# Reshaping a nanobody against a DUF982 protein

The target is a DUF982 domain-containing protein from Mesorhizobium alhagi. The site is a mostly helical surface of mixed nonpolar and charged residues, together with a loop and the N-terminal tail.

Target sequence: MATLEDRPFDQGVCVHGLRAGDVCNISSAREAAEWLVYEWPAETKNSDKARDARQACLAALEGAGETEDARLAFRAAAKEAGIFIGDVDRVPARDMKRKR

The binder is a nanobody of 125 residues, starting as: QVQLVESGGGSVQAGGSLRLSCAASGYTDSIKSIGWFRQAPGKEREGVAALDIKDGSTYYADSVKGRFTVSLDNAKNTVYLQMNSLKPEDTALYYCAALIFHRPLSIDPDDYLYWGQGTQVTVSA

Backbone model:
């Protein structure tokens, strides 16, 4: 019995929330899918880009799609929704192993 | 992929009962809640009932409280909707849906990402 495993983004996507002053660095497919459901402006929640982003994030969680495709689709939907702030660099957890 | 399959729909006279089943497969350990929804002809999809898989708590729309009961069979990965004292107003296509996030129990259809294909319930006067 498989569990949906989270998929970290190589680069985070920083976005506004629905409440004034709320900001979040979205750094995984699971976080992106959750934001699309719970923190998305109503005006664009059912747009083609928002739907494509949800589908891409679910596909990545299921191992059927690429994680970078989910990140890019989320980023595009966030720009359309007017909540995109910027990209955030991160070091993937796997690159920390045995590094000096 | 989470898959949900509804069954148990049919025709019944007013005052009758039906039990719907929602069989879940694929990534079932990731499901946090199952919700039941319905859509009557010409109406918006509406929430009926929901069950939190982890703690067993339930929530019901006012229109069905006291008549409908949601329950879980963990061994079969199946959630049931027992519908008693059925009324013609309960006629609709009934769906189950799954919620995978750590969020409060909800019957808002917009909170759900995984959906079954639906099963028809028809209640005659």
């Amino acid at each position: 019995m498989a569990t949906l495993e989270d998929r970290p983004f190589d680069q985070g996507v920083c976005v506004h929330g629905l409440r004034a002053g709320d900001v979040c660095n979205i750094s995984s497919a699971r976080e992106a899918a959750e934001w699309l459901v719970y923190e998305w402006p109503a005006e664009t929640k059912n747009s083609d880009k928002a739907r494509d982003a949800r589908q891409a994030c679910l596909a990545a969680l299921e191992g059927a799609g690429e994680t970078e495709d989910a990140r890019l689709a989320f980023r595009a939907a966030a720009k359309e929704a007017g909540i995109f702030i910027g990209d955030v660099d991160r070091v993937p957890a796997r690159d920390m192993k045995r590094k000096r | 992929q989470v898959q949900l399959v509804e069954s148990g729909g049919g025709s019944v006279q007013a005052g009758g009962s039906l039990r719907l089943s929602c069989a879940a497969s694929g990534y079932t350990d990731s499901i946090k809640s199952i919700g039941w929804f319905r859509q009557a002809p010409g109406k918006e999809r509406e929430g009926v009932a929901a069950l939190d898989i982890k703690d067993g708590s339930t929530y019901y729309a006012d229109s069905v409280k006291g008549r409908f009961t949601v329950s879980l069979d963990n061994a079969k990965n199946t959630v049931y909707l027992q519908m008693n004292s059925l009324k013609p107003e309960d006629t609709a296509l009934y769906y189950c849906a799954a919620l995978i996030f750590h969020r409060p129990l909800s019957i808002d259809p917009d909170d759900y990402l995984y959906w079954g294909q639906g099963t028809q319930v028809t209640v005659s006067a």

Residues are numbered sequentially along each chain, not by an antibody scheme. Every structure and binding outcome here is computed, not measured. Each mutant is built on and compared with the best design so far, the incumbent.

## 1. P104->Y and D111->M

Introduced into CDR3, P104->Y and D111->M are a predicted improvement for binding. P104 has no steady partner, whereas the tyrosine lies against target Y38, and the methionine reaches target V37 where the aspartate met Y38. Binder L99 and F101 also pick up V37, and R103 gains a salt bridge to target E39. Covering this patch with nonpolar groups plausibly helps, though neither change is isolated. Both carry forward.

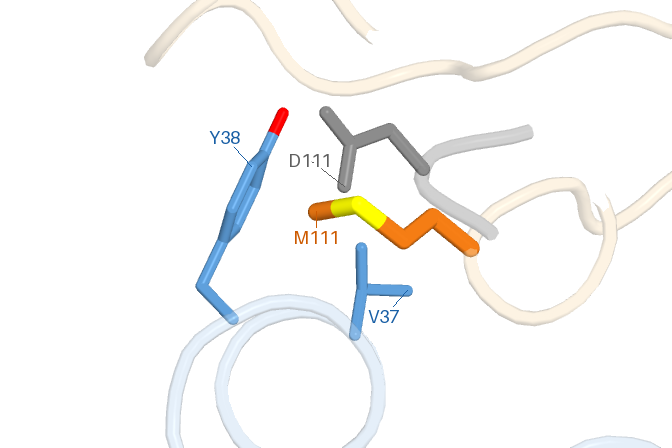
D111->M beside target V37 and Y38, with the old side chain gray, the new one orange and target residues blue. Throughout, dashed lines are the polar contacts of just the one model drawn; the text counts only contacts that most of the models share.

## 2. S106->G, D110->V and L113->F

In the model, S106->G, D110->V and L113->F appear to compromise binding severely. In the incumbent, S106 has no lasting contact, D110 pairs with target K45 and hydrogen-bonds to N46 and R54, and L113 rests on target V37 and L58. The mutant cannot be placed reliably, so the contacts do not identify a culprit. The incumbent stays.

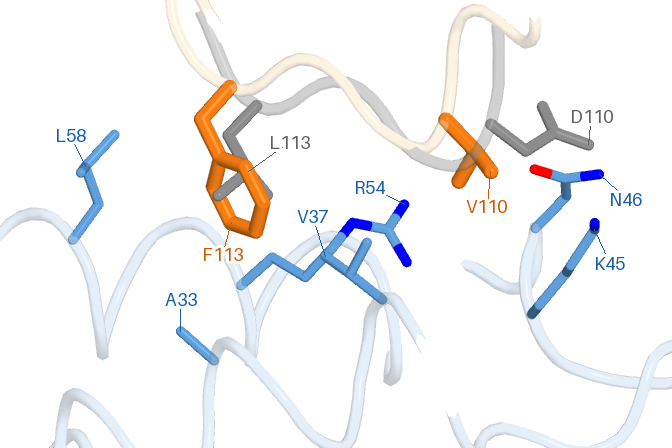
L113->F and D110->V among target V37, K45, N46, R54 and L58.

## 3. S30->P and Y104->R

Binding is evaluated for S30->P and Y104->R, which hurt it badly in the prediction. S30, in CDR1, hydrogen-bonds to the backbone of target L4. Proline lacks that hydroxyl and restricts the loop, while arginine replaces the ring lying on target Y38. Either could matter, but no trustworthy complex emerges, and both are dropped.

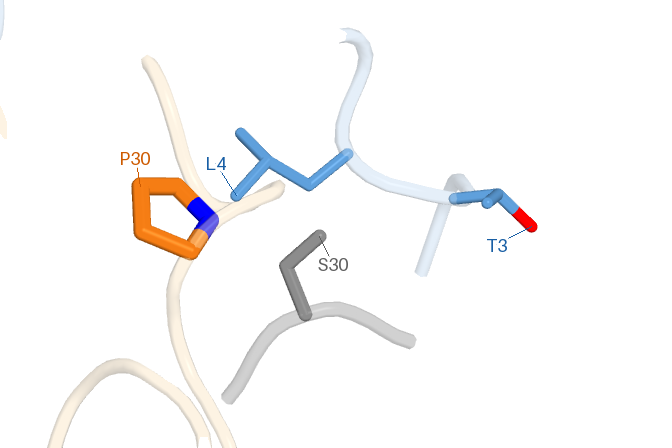
S30->P next to target T3 and L4.

## 4. I100->F, H102->A and L113->R

Basically, I100->F, H102->A and L113->R push predicted binding far downward. In the incumbent's CDR3, I100 sits against target L4, H102 grazes Y38, and L113 covers V37 and L58. A charge on that last, greasy pair is a likely cost, although the mutant's placement is too uncertain to show it. None is kept.

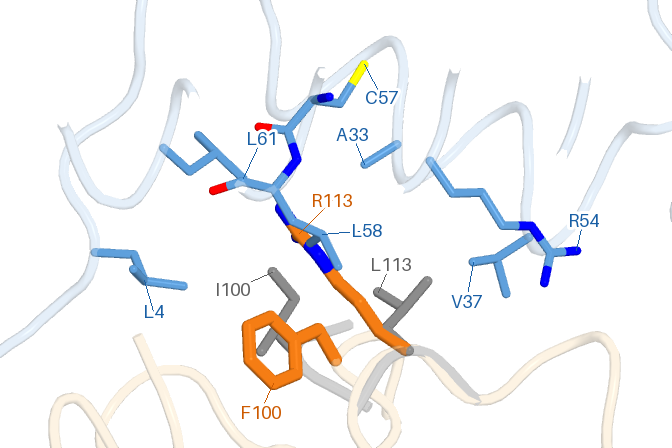
L113->R and I100->F laid onto the earlier design's pose, near target L4, V37, L58 and L61.

## 5. Y27->M and D110->E

Computed against the incumbent, Y27->M with D110->E comes out negative for binding. The CDR1 methionine keeps the tyrosine's contacts with target A2, T3 and L4, and adds E62. The longer acid at 110 pairs with target R51 instead of K45 and still touches N46, but loses the hydrogen bonds to N46 and R54. Keeping a charge evidently need not keep its partners. Either change could be responsible, and the incumbent stands.

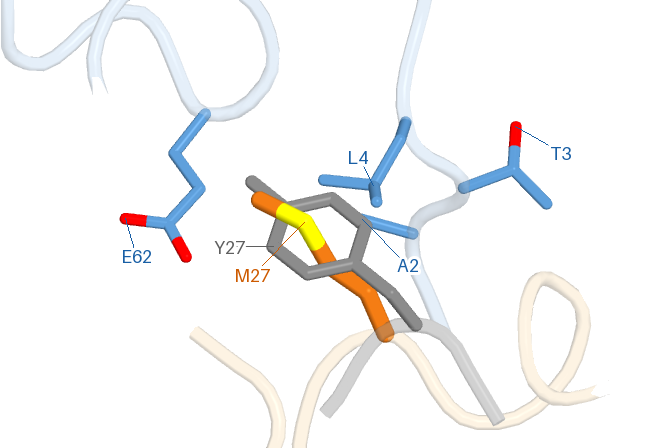
Y27->M with target A2, T3, L4 and E62.

## 6. T28->F, R103->N and Y104->S

If T28->F, R103->N and Y104->S are introduced, binding is expected to weaken sharply. T28 only brushes the target's tail, but R103 forms salt bridges to target E34 and E39 and joins Y104 against Y38. Short, neutral replacements would plausibly give up both charge pairing and packing. The model finds no convincing arrangement, and the mutant is set aside.

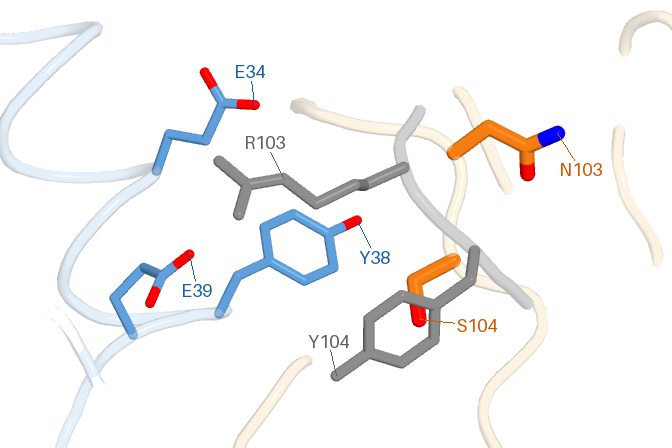
R103->N and Y104->S overlaid on the earlier design's pose, with target E34, Y38 and E39.

## 7. D29->S and L113->F

Introduced together, D29->S and L113->F are a predicted setback for binding. D29 merely skims the target's first residues, while L113 is seated on target V37 and L58. That makes the larger ring, in these surroundings, the likelier suspect, but there is no dependable geometry to confirm it. Neither change is retained.

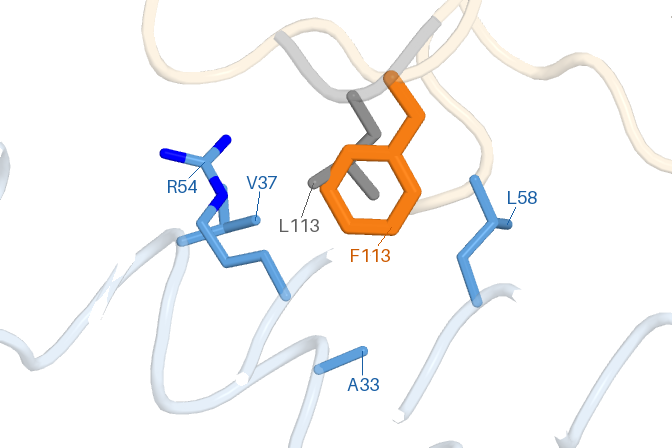
L113->F facing target A33, V37, R54 and L58.

## 8. D108->T and L113->F

By the calculation, D108->T and L113->F appear to compromise binding. Threonine cannot make the salt bridge from CDR3's D108 to target K45, and phenylalanine again replaces the leucine on V37 and L58. With the bound position unresolved, these effects cannot be separated. The incumbent holds.

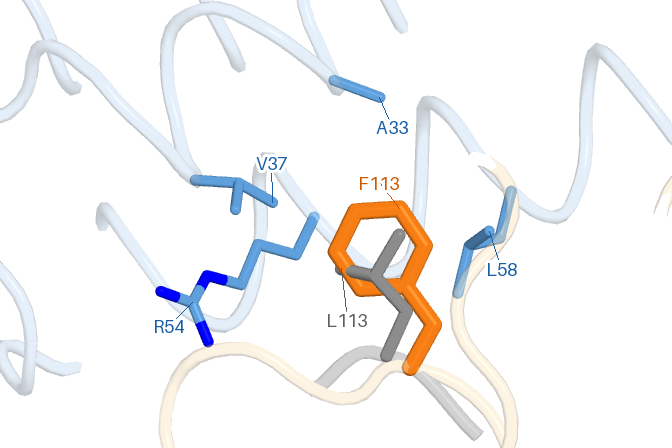
Target A33, V37, R54 and L58 around L113->F.

## 9. Y27->M, F101->K and L113->Y

Binding is modelled for Y27->M, F101->K and L113->Y, which hurt it greatly. Y27 lies along the target's tail and L113 on V37 and L58, while CDR3's F101 spreads across target R30, A33, E34, V37 and Y38. A flexible, charged lysine is probably a poor substitute for that broad ring, though no credible complex shows this. All are discarded.

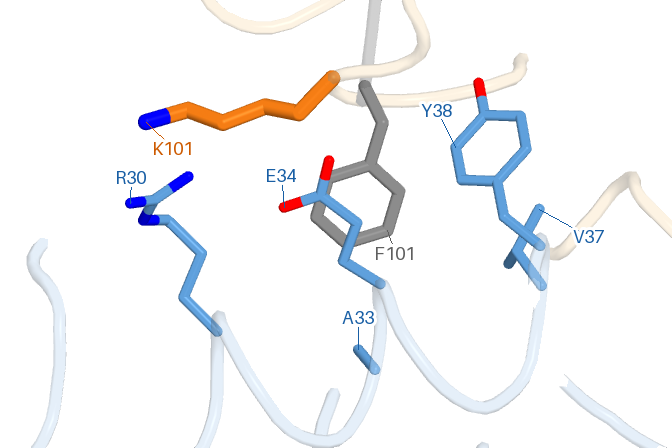
F101->K placed on the earlier design's pose, against target R30, A33, E34, V37 and Y38.

## 10. Y27->H, I100->S and L113->F

Taken together, Y27->H, I100->S and L113->F push computed binding steeply downward. Y27 and I100 both touch target L4, so smaller, more polar residues may leave that leucine poorly covered, while position 113 again gains bulk. The mutant's own contacts remain uncertain, and the incumbent is unchanged.

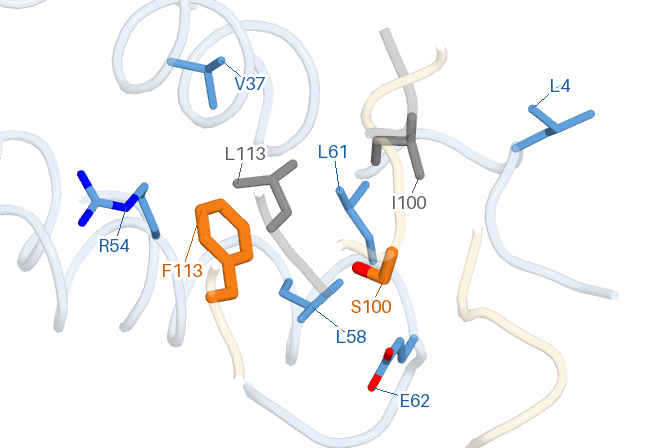
L113->F and I100->S near target L4, V37, R54 and L58.

## 11. Y27->L, I100->M and F101->A

Computed against the incumbent, Y27->L, I100->M and F101->A are strongly negative for binding. The first two keep nonpolar side chains at positions facing the target's tail, but alanine removes the ring that spans the helix from target R30 to Y38. That seems the likeliest cost, although the model settles on no clear binding mode. Nothing carries forward.

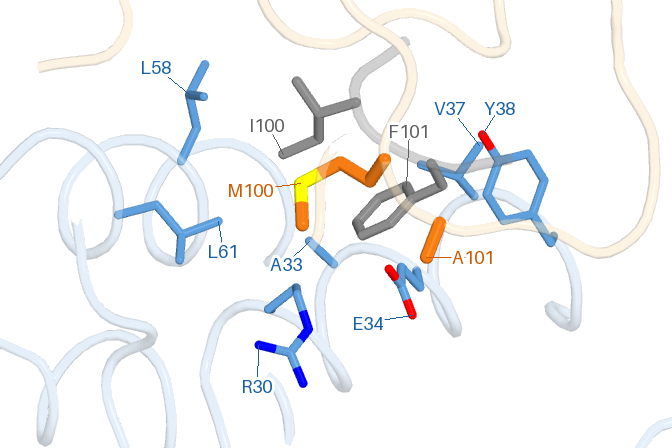
I100->M and F101->A with target R30, A33, E34, V37 and Y38.

## 12. F101->Y, Y104->K and Y114->S

If F101->Y, Y104->K and Y114->S go into CDR3, binding is predicted to weaken greatly. Position 101 acquires a hydroxyl in a well-packed spot, 104 loses its ring beside target Y38, and 114 loses the tyrosine that rests on target L58 and hydrogen-bonds to E62. Any of these might contribute; without a reliable structure we cannot say which. The incumbent remains.

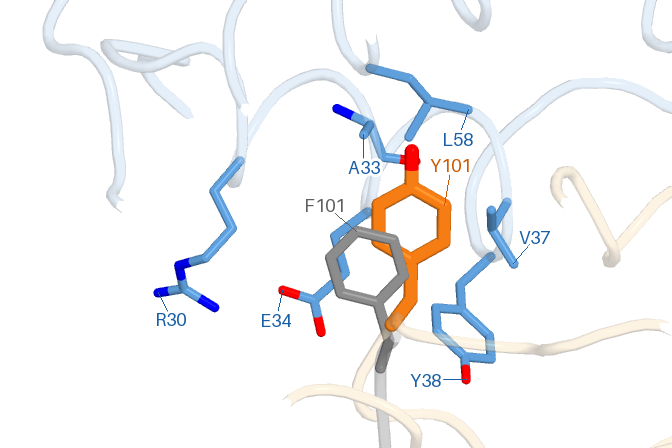
F101->Y superimposed on the earlier design's pose, near target R30, A33, E34, V37 and Y38.

## 13. D29->E, H102->D and D110->V

Introduced into this binder, D29->E, H102->D and D110->V are an improvement for predicted binding. Positions 29 and 102 remain marginal, near the target's tail and Y38 respectively. Valine still leans on target K45 but gives up the aspartate's salt bridge and hydrogen bonds, so that polar network appears dispensable here. Binder F101 gains a backbone hydrogen bond to Y38; otherwise the contacts do little to explain the gain. This mutant becomes the incumbent.

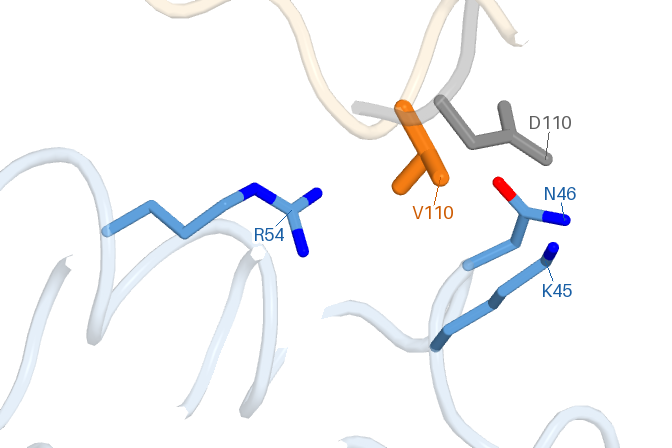
D110->V beside target K45, N46 and R54.

## 14. E29->D, D102->H and M111->D

As modelled, the reversions E29->D, D102->H and M111->D appear to compromise binding heavily. The first two stay peripheral. M111 covers target V37 and Y38, whereas aspartate keeps V37 and pairs with K45. Meanwhile binder D108 loses its own bridge to K45, F101 its hydrogen bond to Y38, and Y114 its packing on target E62, which Y27 now contacts. As in mutant 1, a nonpolar residue seems to suit 111, though it never changes alone. The reversions are rejected.

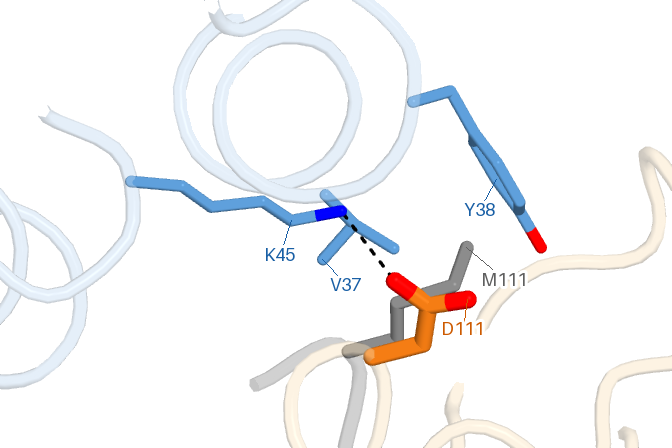
M111->D with target V37, Y38 and K45.

## 15. T28->I, L99->A and L113->F

Binding is computed for T28->I, L99->A and L113->F, which help it greatly. F113 keeps the leucine's contacts with target V37, R54 and L58 and extends to A33, and binder V110 gains R54. Position 99 lets go of V37. CDR1 loosens too: I28 has no steady contact, Y27 leaves target T3 and L4, and S30 loses its hydrogen bond.

Every earlier mutant with F113 scored below its incumbent, and each retained L99. Since both positions touch V37, alanine may make room for the ring. That is an inference, because other residues also differ. All three changes carry forward.

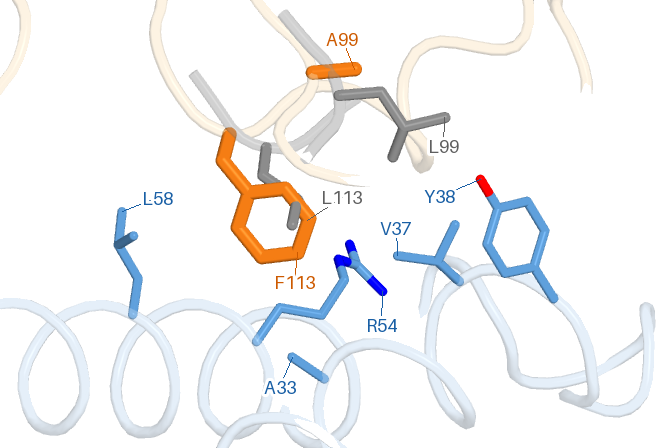
L113->F and L99->A against target A33, V37, Y38, R54 and L58.

## 16. Y27->F, F101->L and Y104->H

Basically, Y27->F, F101->L and Y104->H push predicted binding downward. F27 keeps target A2 and regains L4, and H104 still meets Y38. Leucine at 101 holds target E34, V37 and Y38 but no longer reaches R30 or A33, and that narrower coverage is a plausible cause. The incumbent stays.

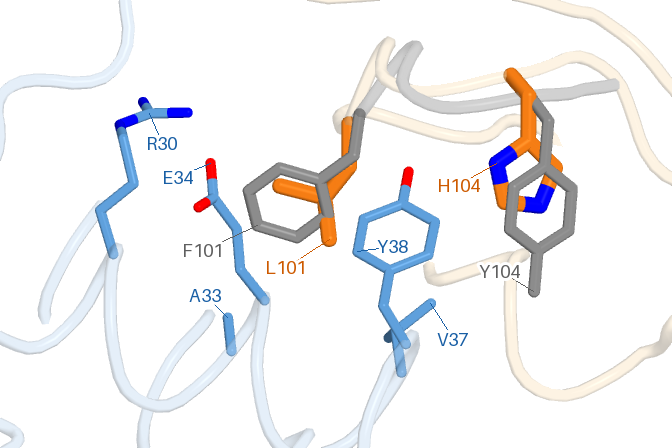
F101->L and Y104->H along target R30, A33, E34, V37 and Y38.

## The resulting design

Mutant 15 is the best overall, with predicted binding far better than the starting nanobody's. It carries T28->I, D29->E, L99->A, H102->D, P104->Y, D110->V, D111->M and L113->F.

Final sequence: QVQLVESGGGSVQAGGSLRLSCAASGYIESIKSIGWFRQAPGKEREGVAALDIKDGSTYYADSVKGRFTVSLDNAKNTVYLQMNSLKPEDTALYYCAAAIFDRYLSIDPVMYFYWGQGTQVTVSA

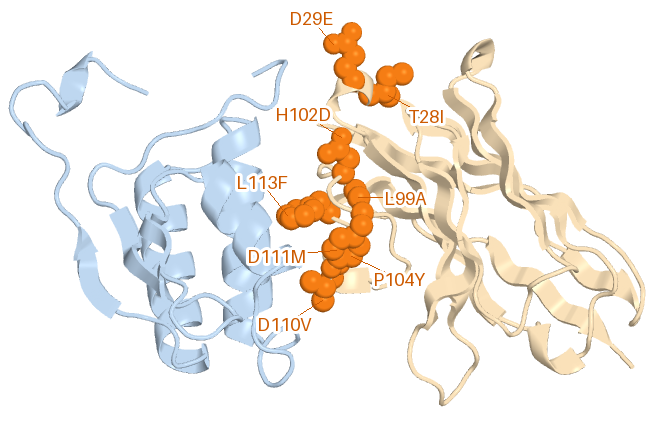
The whole final complex, with the target pale blue, the binder pale orange and side chains that differ from the start as orange spheres.

## What this target wants

The predictions favor an interface carried by CDR3, with nonpolar and aromatic side chains over target V37, Y38 and L58. That means phenylalanine at binder position 101, tyrosine at 104, methionine at 111 and a hydrophobic residue at 113, where phenylalanine succeeds only in the design that also shrinks 99 to alanine.

Around this core they favor complementary polar groups: binder R103 against target E34 and E39, D108 against K45, and Y114 hydrogen-bonded to E62. Position 110 need not be acidic, and binder Y27, S30 and I100 provide light packing on the target's tail.

The predictions argue against charges at 101, 111 or 113, a smaller side chain at 101, proline at 30, and stripping R103, Y104 or Y114 of their chemistry. Each of these warnings rests on combined changes, so none is a verdict on a single substitution.